# Antibody Fv mutations against a SarA/Rot family regulator

The target was a SarA/Rot family transcriptional regulator from the Terrabacteria group.

Target sequence (residues cited without a prefix): MNLETFFEFKKITKTVDKEIQTEMEVSDEEVTVMHYLYHRNGEAVPIKQVVEETGLKYSVANRAINKMYVNQKISKERKLEDQRTVYIGMNSQQLEDAWLVMETIEEKINGIDLN

Starting Fv (heavy chain H: and light chain L:, each numbered sequentially): VH: EVQLQESGPSLVKPSQTLSLTCSVTGDSVSRGFWSWIRKFPGNKLEYMGYIRGEGRTNYHPSLKSRISITRDTSKNQYYLQLNSVTTEDTATYYCARLDGLYWGQGTSVTVSS VL: DIVLTQSPATLSVTPGDSVSLSCRASQSVNNFFHWYQQKSHESPRLLIKYATESISGIPSRFSGSGSGTDFTLSINSVETEDFGMYFCQQPNYDPLTFGGGTKLEIK

This is the structural model for those sequences.
């Protein structure tokens, strides 16, 4: 990948993010968290792990997580053995809804040419 | 147009394995979420489980020890196996896409000696 | 397991009546709640998703309301084709569960 192709890829990525935000009402940060949980089949994980694994700044990740929770895109829980830690995950319906977002993104990125 | 169709035996003896096939057209079993539901005499519906296109499964806890849901993406089919059946497994069996928009016609299965 | 209790078990009506079917969840399922219709010798048909969202191809006389634990399916001016079974379903907690059904029948 050369320099010009790299910057064209960045531009295309921003266009896809905007289209997803418009059509499905999720930001690119929310999609990042969603993709992480989706890839884990909705398994509940500590918020700290989500921050570390996605590479998002803590404040950015936390804001996205809270918005997703209010909009019922993810579930929160505290385990009996670890009441200090909030875990986030997805139920089967949330997982299917996330699958649709992932499929839509994949459809939009079809045909991107990165030399 | 998405269509699902169940096939398999209508009579199974106790202790045997019930095996059903769902044939899918208009969509691909390699993607999405594909489920089995059954309706008992008396109109009680029970969600049995699903398989994802990538192969992961989710089973009702009460069935987990004897249920298996698998798929064959080359045939665009997915399958139900229910081991060690009893008369209490007598029901109409449905395959359906998890979103509830597409169901098969149902297949009646009787478990009897 | 989330228990969904439907009432009444049977509802006898004359075509043209407006009716409401009730479903109560044993704990909150938020808006993760669907309604299905099943006529004799047919497969279930999704009527309402997420408690209130309409489904393409379903007559507008069907509407859903409620959240949390108490949910209602309303049929405005019942037609002869509407007689059959109605089931509620929650997909919020595993295992996914259905209500026991309400039979809508001609008076």
């Amino acid at each position: 990948m050369n320099l010009e192709t790299f910057f064209e890829f960045k531009k295309i990525t921003k266009t896809v993010d905007k289209e997803i935000q418009t059509e499905m009402e999720v930001s690119d940060e929310e999609v990042t968290v969603m993709h992480y949980l989706y890839h884990r089949n909705g398994e509940a994980v500590p918020i700290k792990q989500v921050v570390e694994e996605t590479g998002l700044k803590y404040s950015v990740a936390n804001r996205a997580i809270n918005k997703m929770y209010v909009n019922q895109k993810i579930s929160k829980e505290r385990k009996l053995e670890d009441q200090r830690t909030v875990y986030i995950g997805m139920n089967s319906q949330q997982l299917e809804d996330a699958w649709l977002v992932m499929e839509t993104i994949e459809e939009k990125i079809n045909g991107i040419d990165l030399n | 147009e998405v269509q699902l169709q169940e096939s398999g035996p209508s009579l199974v003896k106790p202790s045997q394995t019930l095996s059903l096939t769902c044939s899918v057209t208009g969509d691909s079993v390699s993607r999405g979420f594909w489920s089995w539901i059954r309706k008992f005499p008396g109109n009680k519906l029970e969600y049995m489980g699903y398989i994802r296109g990538e192969g992961r499964t989710n089973y009702h806890p009460s069935l987990k020890s004897r249920i298996s849901i698998t798929r064959d993406t080359s045939k665009n089919q997915y399958y139900l196996q229910l081991n060690s059946v009893t008369t209490e497994d007598t029901a109409t069996y449905y395959c359906a896409r998890l979103d509830g928009l597409y169901w098969g016609q149902g297949t009646s299965v009787t478990v009897s000696s | 397991d989330i228990v969904l209790t439907q009432s009444p078990a049977t509802l006898s009506v004359t075509p043209g009546d407006s009716v409401s079917l009730s479903c109560r969840a044993s704990q909150s399922v938020n808006n993760f709640f669907h309604w299905y219709q099943q006529k004799s010798h047919e497969s279930p048909r999704l009527l309402i998703k997420y408690a209130t969202e309409s489904i393409s191809g379903i007559p507008s006389r069907f509407s859903g309301s409620g959240s949390g634990t108490d949910f209602t399916l309303s049929i405005n001016s019942v037609e002869t084709e509407d007689f059959g079974m109605y089931f509620c379903q929650q997909p919020n907690y595993d295992p996914l569960t259905f209500g026991g059904g309400t039979k809508l029948e001609i008076k």

Every structure and every judgment of binding here came from prediction rather than measurement.

## Trial 1: glycine at H:56, threonine at L:30

The first trial put glycine in place of H:Arg56, which lay against Asn41, and threonine in place of L:Asn30, which rested on Gln72. The pair was computed to be favorable and was carried forward.

L:Thr30 hydrogen-bonded to Gln72, while H:Gly56 made no lasting contact. H:Arg52 shifted a hydrogen bond to the Tyr38 backbone, and H:Phe33 gained packing on Tyr38. Either the new hydroxyl or a more flexible CDR-H2 may have helped.

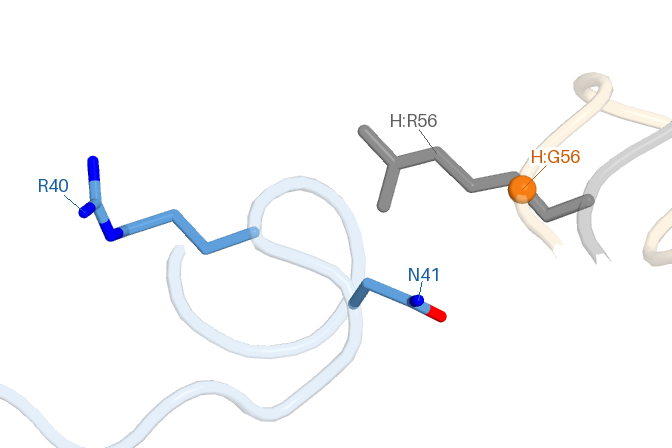
Glycine in place of H:Arg56 near Arg40 and Asn41, with the old side chain gray, the new orange and target residues blue. Each close-up shows one of several predicted models, with close polar atoms joined by dashes; some don't hold up in repeat predictions, and the text doesn't count them.

## Trial 2: tyrosine at H:52, asparagine at L:30

Tyrosine went in place of H:Arg52, which touched and hydrogen-bonded to Tyr38 and Asn41, and asparagine in place of L:Thr30, the partner of Gln72. Compared with the best design so far, this was predicted to be severely damaging. No reliable binding pose emerged, possibly because hydrogen bonds from both chains were disturbed.

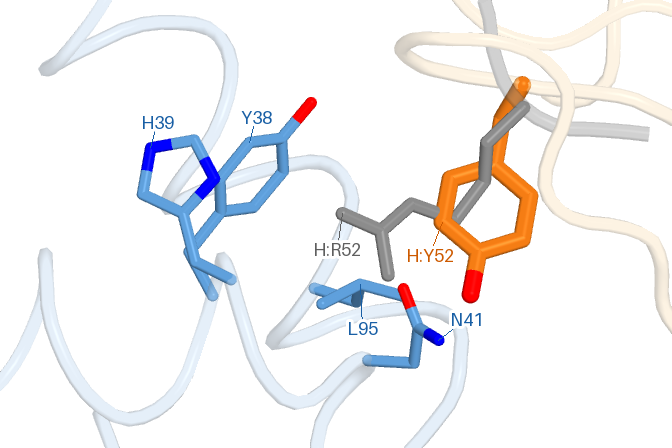
Tyrosine in place of H:Arg52, beside Tyr38, His39, Asn41 and Leu95.

## Trial 3: lysine at H:99

Lysine was tried in place of H:Asp99, whose backbone hydrogen-bonded to Glu96 while the two negative side chains sat close together. The variant was expected to be a weaker binder and was dropped.

The backbone bond survived, the like-charge pairing disappeared, and H:Leu98 and L:Asp94 gained contacts with Ser92. These contacts did not explain the result.

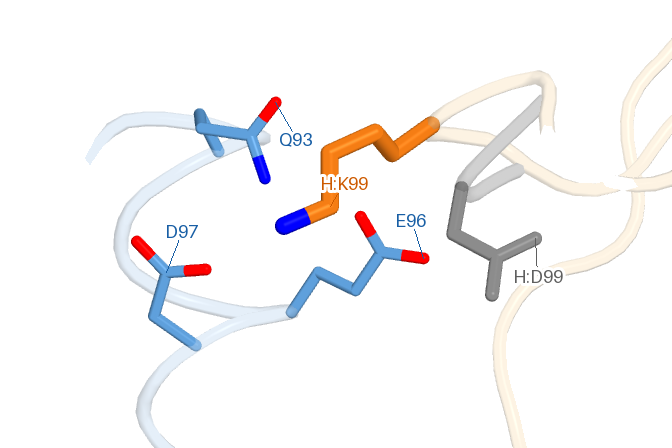
Lysine in place of H:Asp99, near Gln93, Glu96 and Asp97.

## Trial 4: threonine at L:91

This trial put threonine in place of L:Pro91, a CDR-L3 residue lying against Gln93. Predicted to be advantageous, the mutation joined the best design so far.

Threonine kept the packing and added a hydrogen bond to Gln93, while L:Asp94 gained one to Ser92. Removing proline's backbone constraint may have let the loop settle, so the hydroxyl was not necessarily responsible.

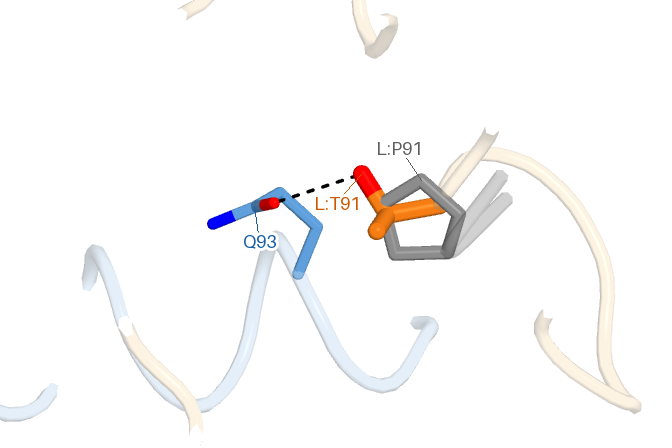
Threonine in place of L:Pro91, beside Gln93.

## Trial 5: aspartate at H:54, phenylalanine at H:98, tryptophan at L:32

Aspartate went in place of H:Glu54, which touched and hydrogen-bonded to Tyr38; phenylalanine in place of H:Leu98, which contacted Glu96; and tryptophan in place of L:Phe32, which covered Gln93 and Gln94. The combination was computed to be favorable, and all three were kept.

H:Phe98 spanned Ser92, Gln93 and Glu96, L:Trp32 additionally reached Gln72, and L:Asp94 settled against Asn91 and Ser92. H:Asp54 only grazed the target, and H:Asp99 and L:His34 lost hydrogen bonds. Broader aromatic coverage of the helix plausibly outweighed those losses, though no single mutation could be credited.

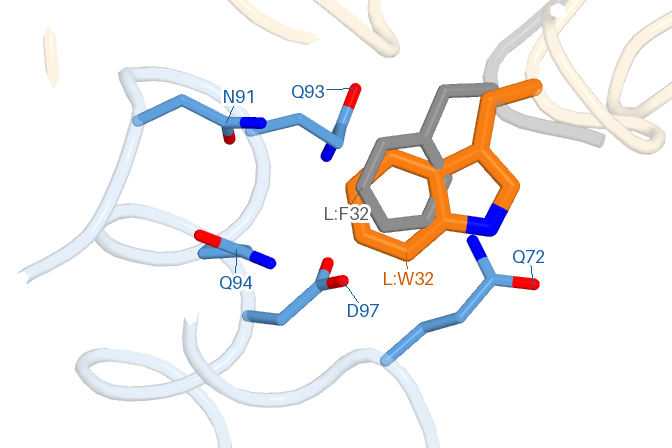
Tryptophan in place of L:Phe32, near Gln72, Gln93 and Gln94.

## Trial 6: valine at H:32, tyrosine at H:33, phenylalanine at L:93

The mutations were valine in place of H:Gly32, which grazed Trp99; tyrosine in place of H:Phe33, which nestled among Tyr38, Leu95, Glu96 and Trp99; and phenylalanine in place of L:Tyr93, which brushed Asn91. The result was expected to be a far weaker binder than the best design so far.

It could not be placed reliably on the target. The largely nonpolar site around H:Phe33 may not accept a hydroxyl, or CDR-H1 may need glycine's flexibility.

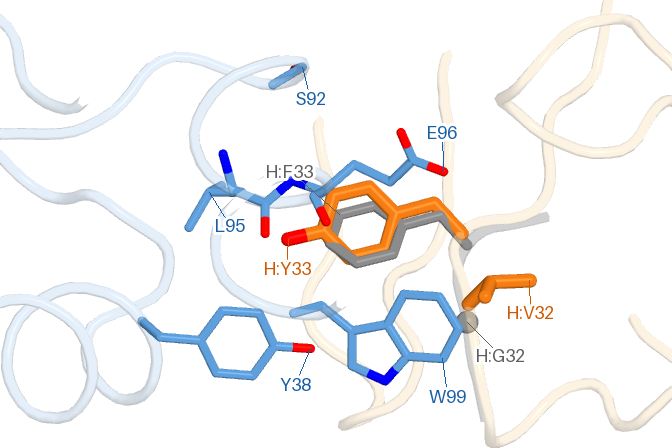
Tyrosine in place of H:Phe33 and valine in place of H:Gly32, overlaid on the earlier pose near Tyr38, Leu95, Glu96 and Trp99.

## Trial 7: aspartate at L:92, alanine at L:94

Aspartate was put in place of L:Asn92, whose backbone bonded to Asn91, and alanine in place of L:Asp94, which touched Asn91 and hydrogen-bonded to Ser92. This was computed to be highly unfavorable, and the binding geometry was uncertain. Alanine cannot make side-chain hydrogen bonds, a possible cause, although the relocated charge could also have mattered.

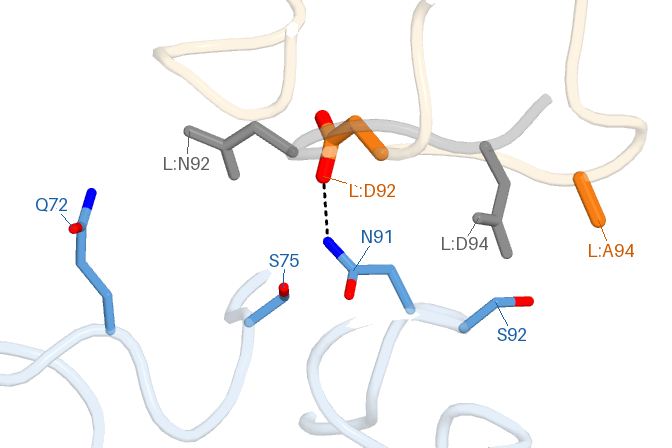
Alanine in place of L:Asp94 and aspartate in place of L:Asn92, near Gln72, Asn91 and Ser92.

## Trial 8: valine at L:91

Valine was tried in place of L:Thr91, which lay against Gln93 and hydrogen-bonded to it. The mutation was predicted to be tolerated, with essentially no change, and threonine stayed.

Valine kept the packing without the bond. This suggested that a small branched residue, or simply the absence of proline, mattered more than the hydroxyl.

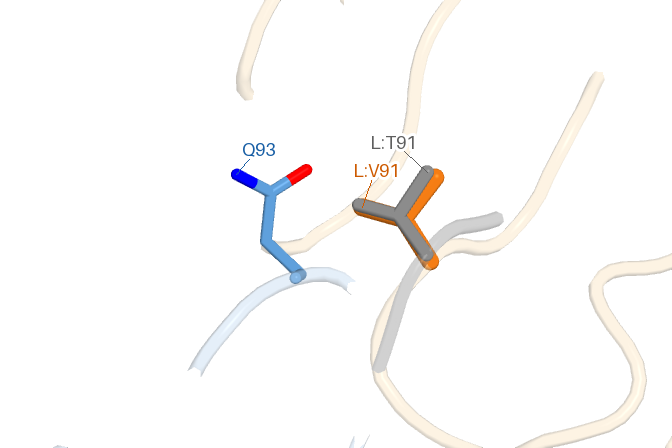
Valine in place of L:Thr91, beside Gln93.

## Trial 9: threonine at H:32, isoleucine at H:98, aspartate at L:92

Threonine went in place of H:Gly32, at the edge of Trp99; isoleucine in place of H:Phe98, which covered Ser92, Gln93 and Glu96; and aspartate in place of L:Asn92, the backbone partner of Asn91. Together they were predicted to be very damaging.

Without a dependable pose, the cause remained open. Replacing H:Gly32 and introducing L:Asp92 had each featured in an earlier setback, but neither was tested alone.

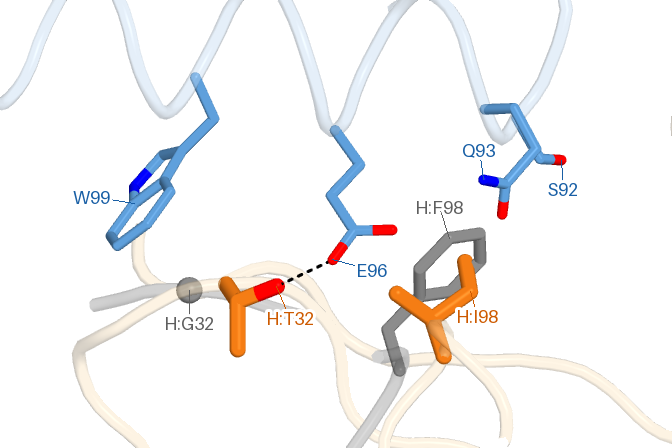
Isoleucine in place of H:Phe98 and threonine in place of H:Gly32, near Ser92, Gln93, Glu96 and Trp99.

## Trial 10: tyrosine at H:52

The sole mutation was tyrosine in place of H:Arg52, which hydrogen-bonded to Asn41 and to both the backbone and side chain of Tyr38. A much weaker binder was expected than the best design so far.

Tyrosine still touched Tyr38 and bonded to Asn41, but the hydrogen bonds to Tyr38 vanished, as did the H:Thr57 backbone bond to Asn41. Arginine's guanidinium group probably supported a network that a lone hydroxyl could not.

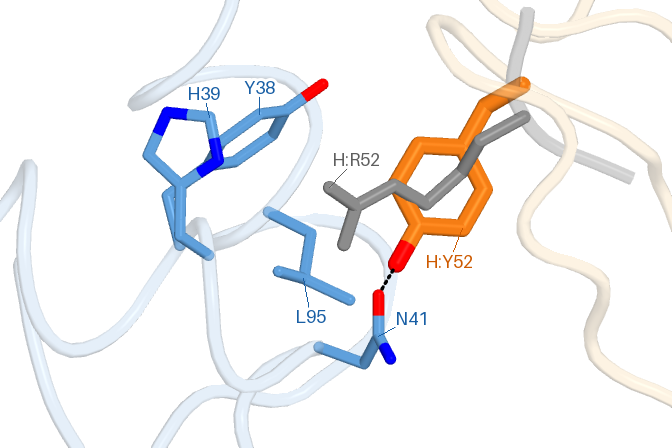
Tyrosine in place of H:Arg52, with Tyr38, His39, Asn41 and Leu95.

## Trial 11: tyrosine at H:33, glutamine at H:50, tryptophan at L:93

This trial combined tyrosine in place of H:Phe33, seated among Tyr38, Leu95, Glu96 and Trp99; glutamine in place of H:Tyr50, which touched and hydrogen-bonded to Ser92; and tryptophan in place of L:Tyr93, which skimmed Asn91. The set was computed to be strongly unfavorable and gave no trustworthy pose. Altering two heavy-chain rings that met the same helix may have spoiled the fit.

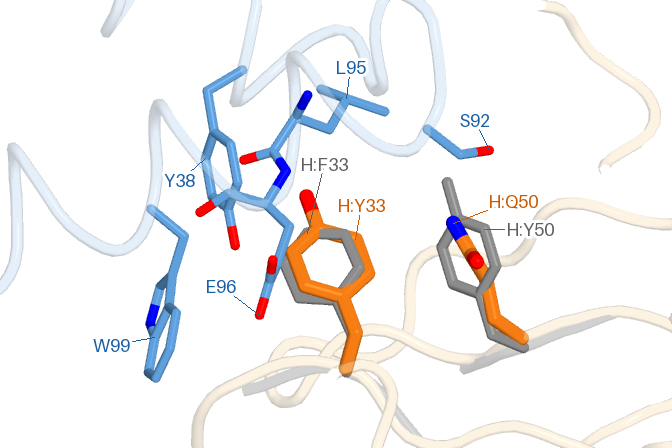
Tyrosine in place of H:Phe33 and glutamine in place of H:Tyr50, overlaid on the earlier pose near Tyr38, Ser92, Leu95 and Trp99.

## Trial 12: tyrosine at H:31, arginine at H:32

Tyrosine went in place of H:Arg31, which formed a salt bridge with Glu103, and arginine in place of H:Gly32, which scarcely reached Trp99. The pair was predicted to be damaging.

H:Tyr31 lay against Leu100 and Glu103 and made a backbone bond to Trp99, while H:Arg32 made only glancing contacts. H:Phe33 and H:Asp54 gained hydrogen bonds, but losing the salt bridge, the H:Thr57 bond and some light-chain contacts with Gln72 apparently cost more.

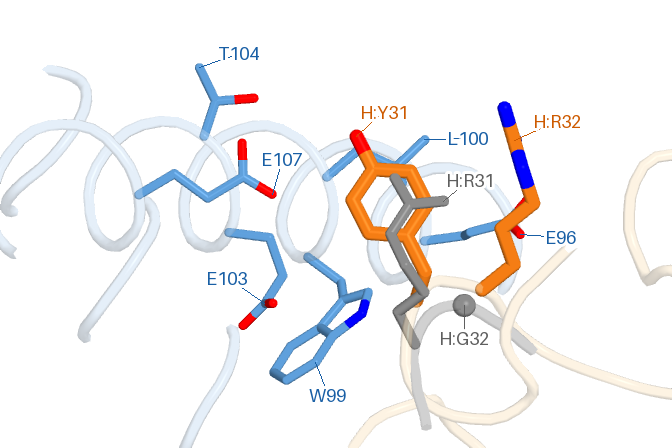
Tyrosine in place of H:Arg31 and arginine in place of H:Gly32 near Trp99, Leu100 and Glu103, with the old binder overlaid on the new pose.

## Trial 13: glutamate at H:31, lysine at H:50, glutamate at L:30

Glutamate was put in place of H:Arg31, lysine in place of H:Tyr50 and glutamate in place of L:Thr30, the respective partners of Glu103, Ser92 and Gln72. The variant was expected to be a far weaker binder. Its contacts could not be modelled reliably, but repulsion between H:Glu31 and Glu103 was one plausible contributor.

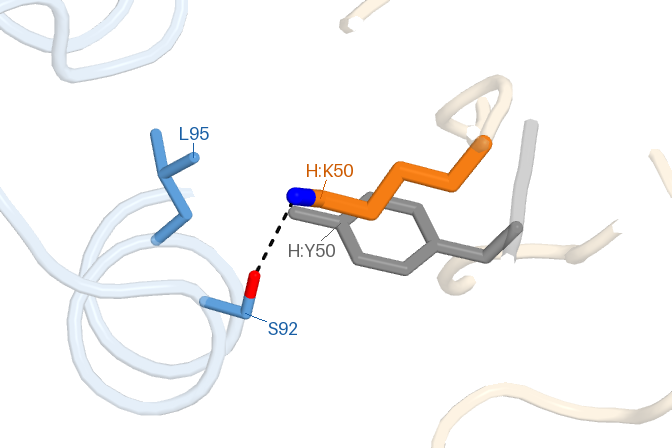
Lysine in place of H:Tyr50, near Ser92 and Leu95.

## Trial 14: leucine at H:52, glutamine at H:98

Leucine went in place of H:Arg52, which bonded to Tyr38 and Asn41, and glutamine in place of H:Phe98, which rested on Ser92, Gln93 and Glu96. These mutations were computed to be very unfavorable, leaving no convincing pose. Leucine's inability to form arginine's hydrogen bonds likely contributed.

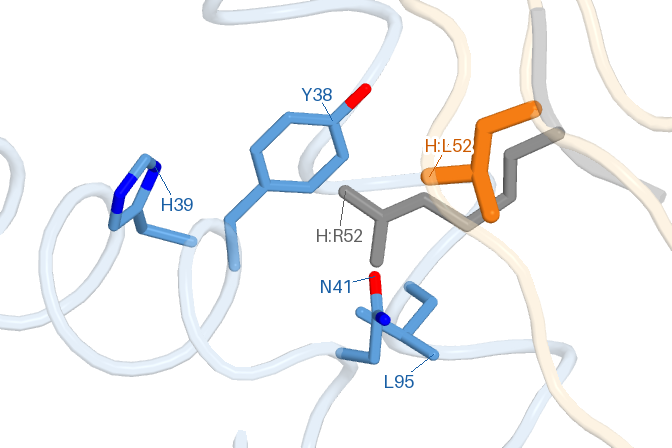
Leucine in place of H:Arg52, near Tyr38, His39, Asn41 and Leu95.

## Trial 15: asparagine at H:50, glycine at H:52

Asparagine was tried in place of H:Tyr50, the partner of Ser92, with glycine in place of H:Arg52, the partner of Tyr38 and Asn41. This was predicted to be severely damaging. No dependable complex emerged, perhaps because the shortened residues could not reach the target.

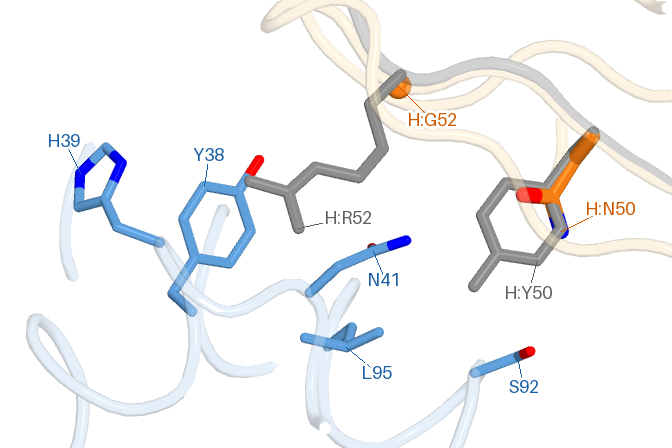
Glycine in place of H:Arg52 and asparagine in place of H:Tyr50, overlaid on the earlier pose near Tyr38, Asn41 and Ser92.

## Trial 16: asparagine at H:57, arginine at H:58, glutamine at H:98

Asparagine went in place of H:Thr57, whose backbone bonded to Asn41; arginine in place of H:Asn58, which brushed Ser92; and glutamine in place of H:Phe98, which spanned Ser92, Gln93 and Glu96. Against the best design so far, the set was computed to be unfavorable.

H:Asn57 kept the backbone bond, and H:Arg58 bonded to the backbones of Asn41, Gly42 and Met90. H:Gln98 touched only Glu96, so lost aromatic packing may have outweighed the added bonds.

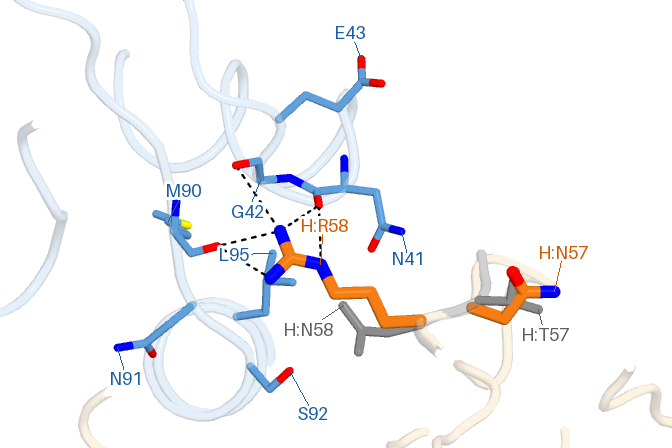
Arginine in place of H:Asn58 and asparagine in place of H:Thr57, near Asn41, Gly42, Met90 and Ser92.

## The final design and what the target favored

The best design overall came from trial 5 and was expected to be a much stronger binder than the start, with a confidently predicted interface. It carried H:Asp54, H:Gly56, H:Phe98, L:Thr30, L:Trp32 and L:Thr91.

Final sequence: VH: EVQLQESGPSLVKPSQTLSLTCSVTGDSVSRGFWSWIRKFPGNKLEYMGYIRGDGGTNYHPSLKSRISITRDTSKNQYYLQLNSVTTEDTATYYCARFDGLYWGQGTSVTVSS VL: DIVLTQSPATLSVTPGDSVSLSCRASQSVTNWFHWYQQKSHESPRLLIKYATESISGIPSRFSGSGSGTDFTLSINSVETEDFGMYFCQQTNYDPLTFGGGTKLEIK

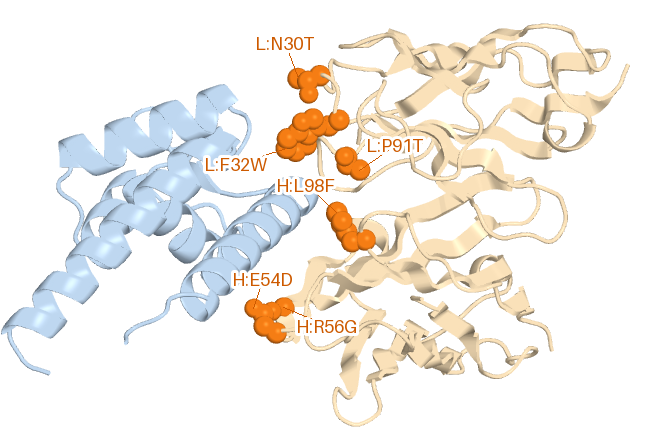
The final complex, with the target pale blue, the binder pale orange and side chains that differ from the start as orange spheres.

The predictions favored aromatic side chains along the target helix from Ser92 to Trp99, supplied by H:Phe33, H:Tyr50, H:Phe98 and L:Trp32, and a small branched residue at L:91 against Gln93. Around these they favored polar partners: H:Arg52 for Tyr38 and Asn41, H:Arg31 for Glu103, L:Thr30 for Gln72, and L:Asn92 and L:Asp94 for Asn91 and Ser92.

They disfavored tyrosine in place of H:Arg52, lysine in place of H:Asp99 and proline at L:91, each isolated by a single mutation. The other preferences rested on combined mutations and were less certain, including avoiding a side chain at H:32, tyrosine at H:33 and loss of the ring at H:50 or H:98.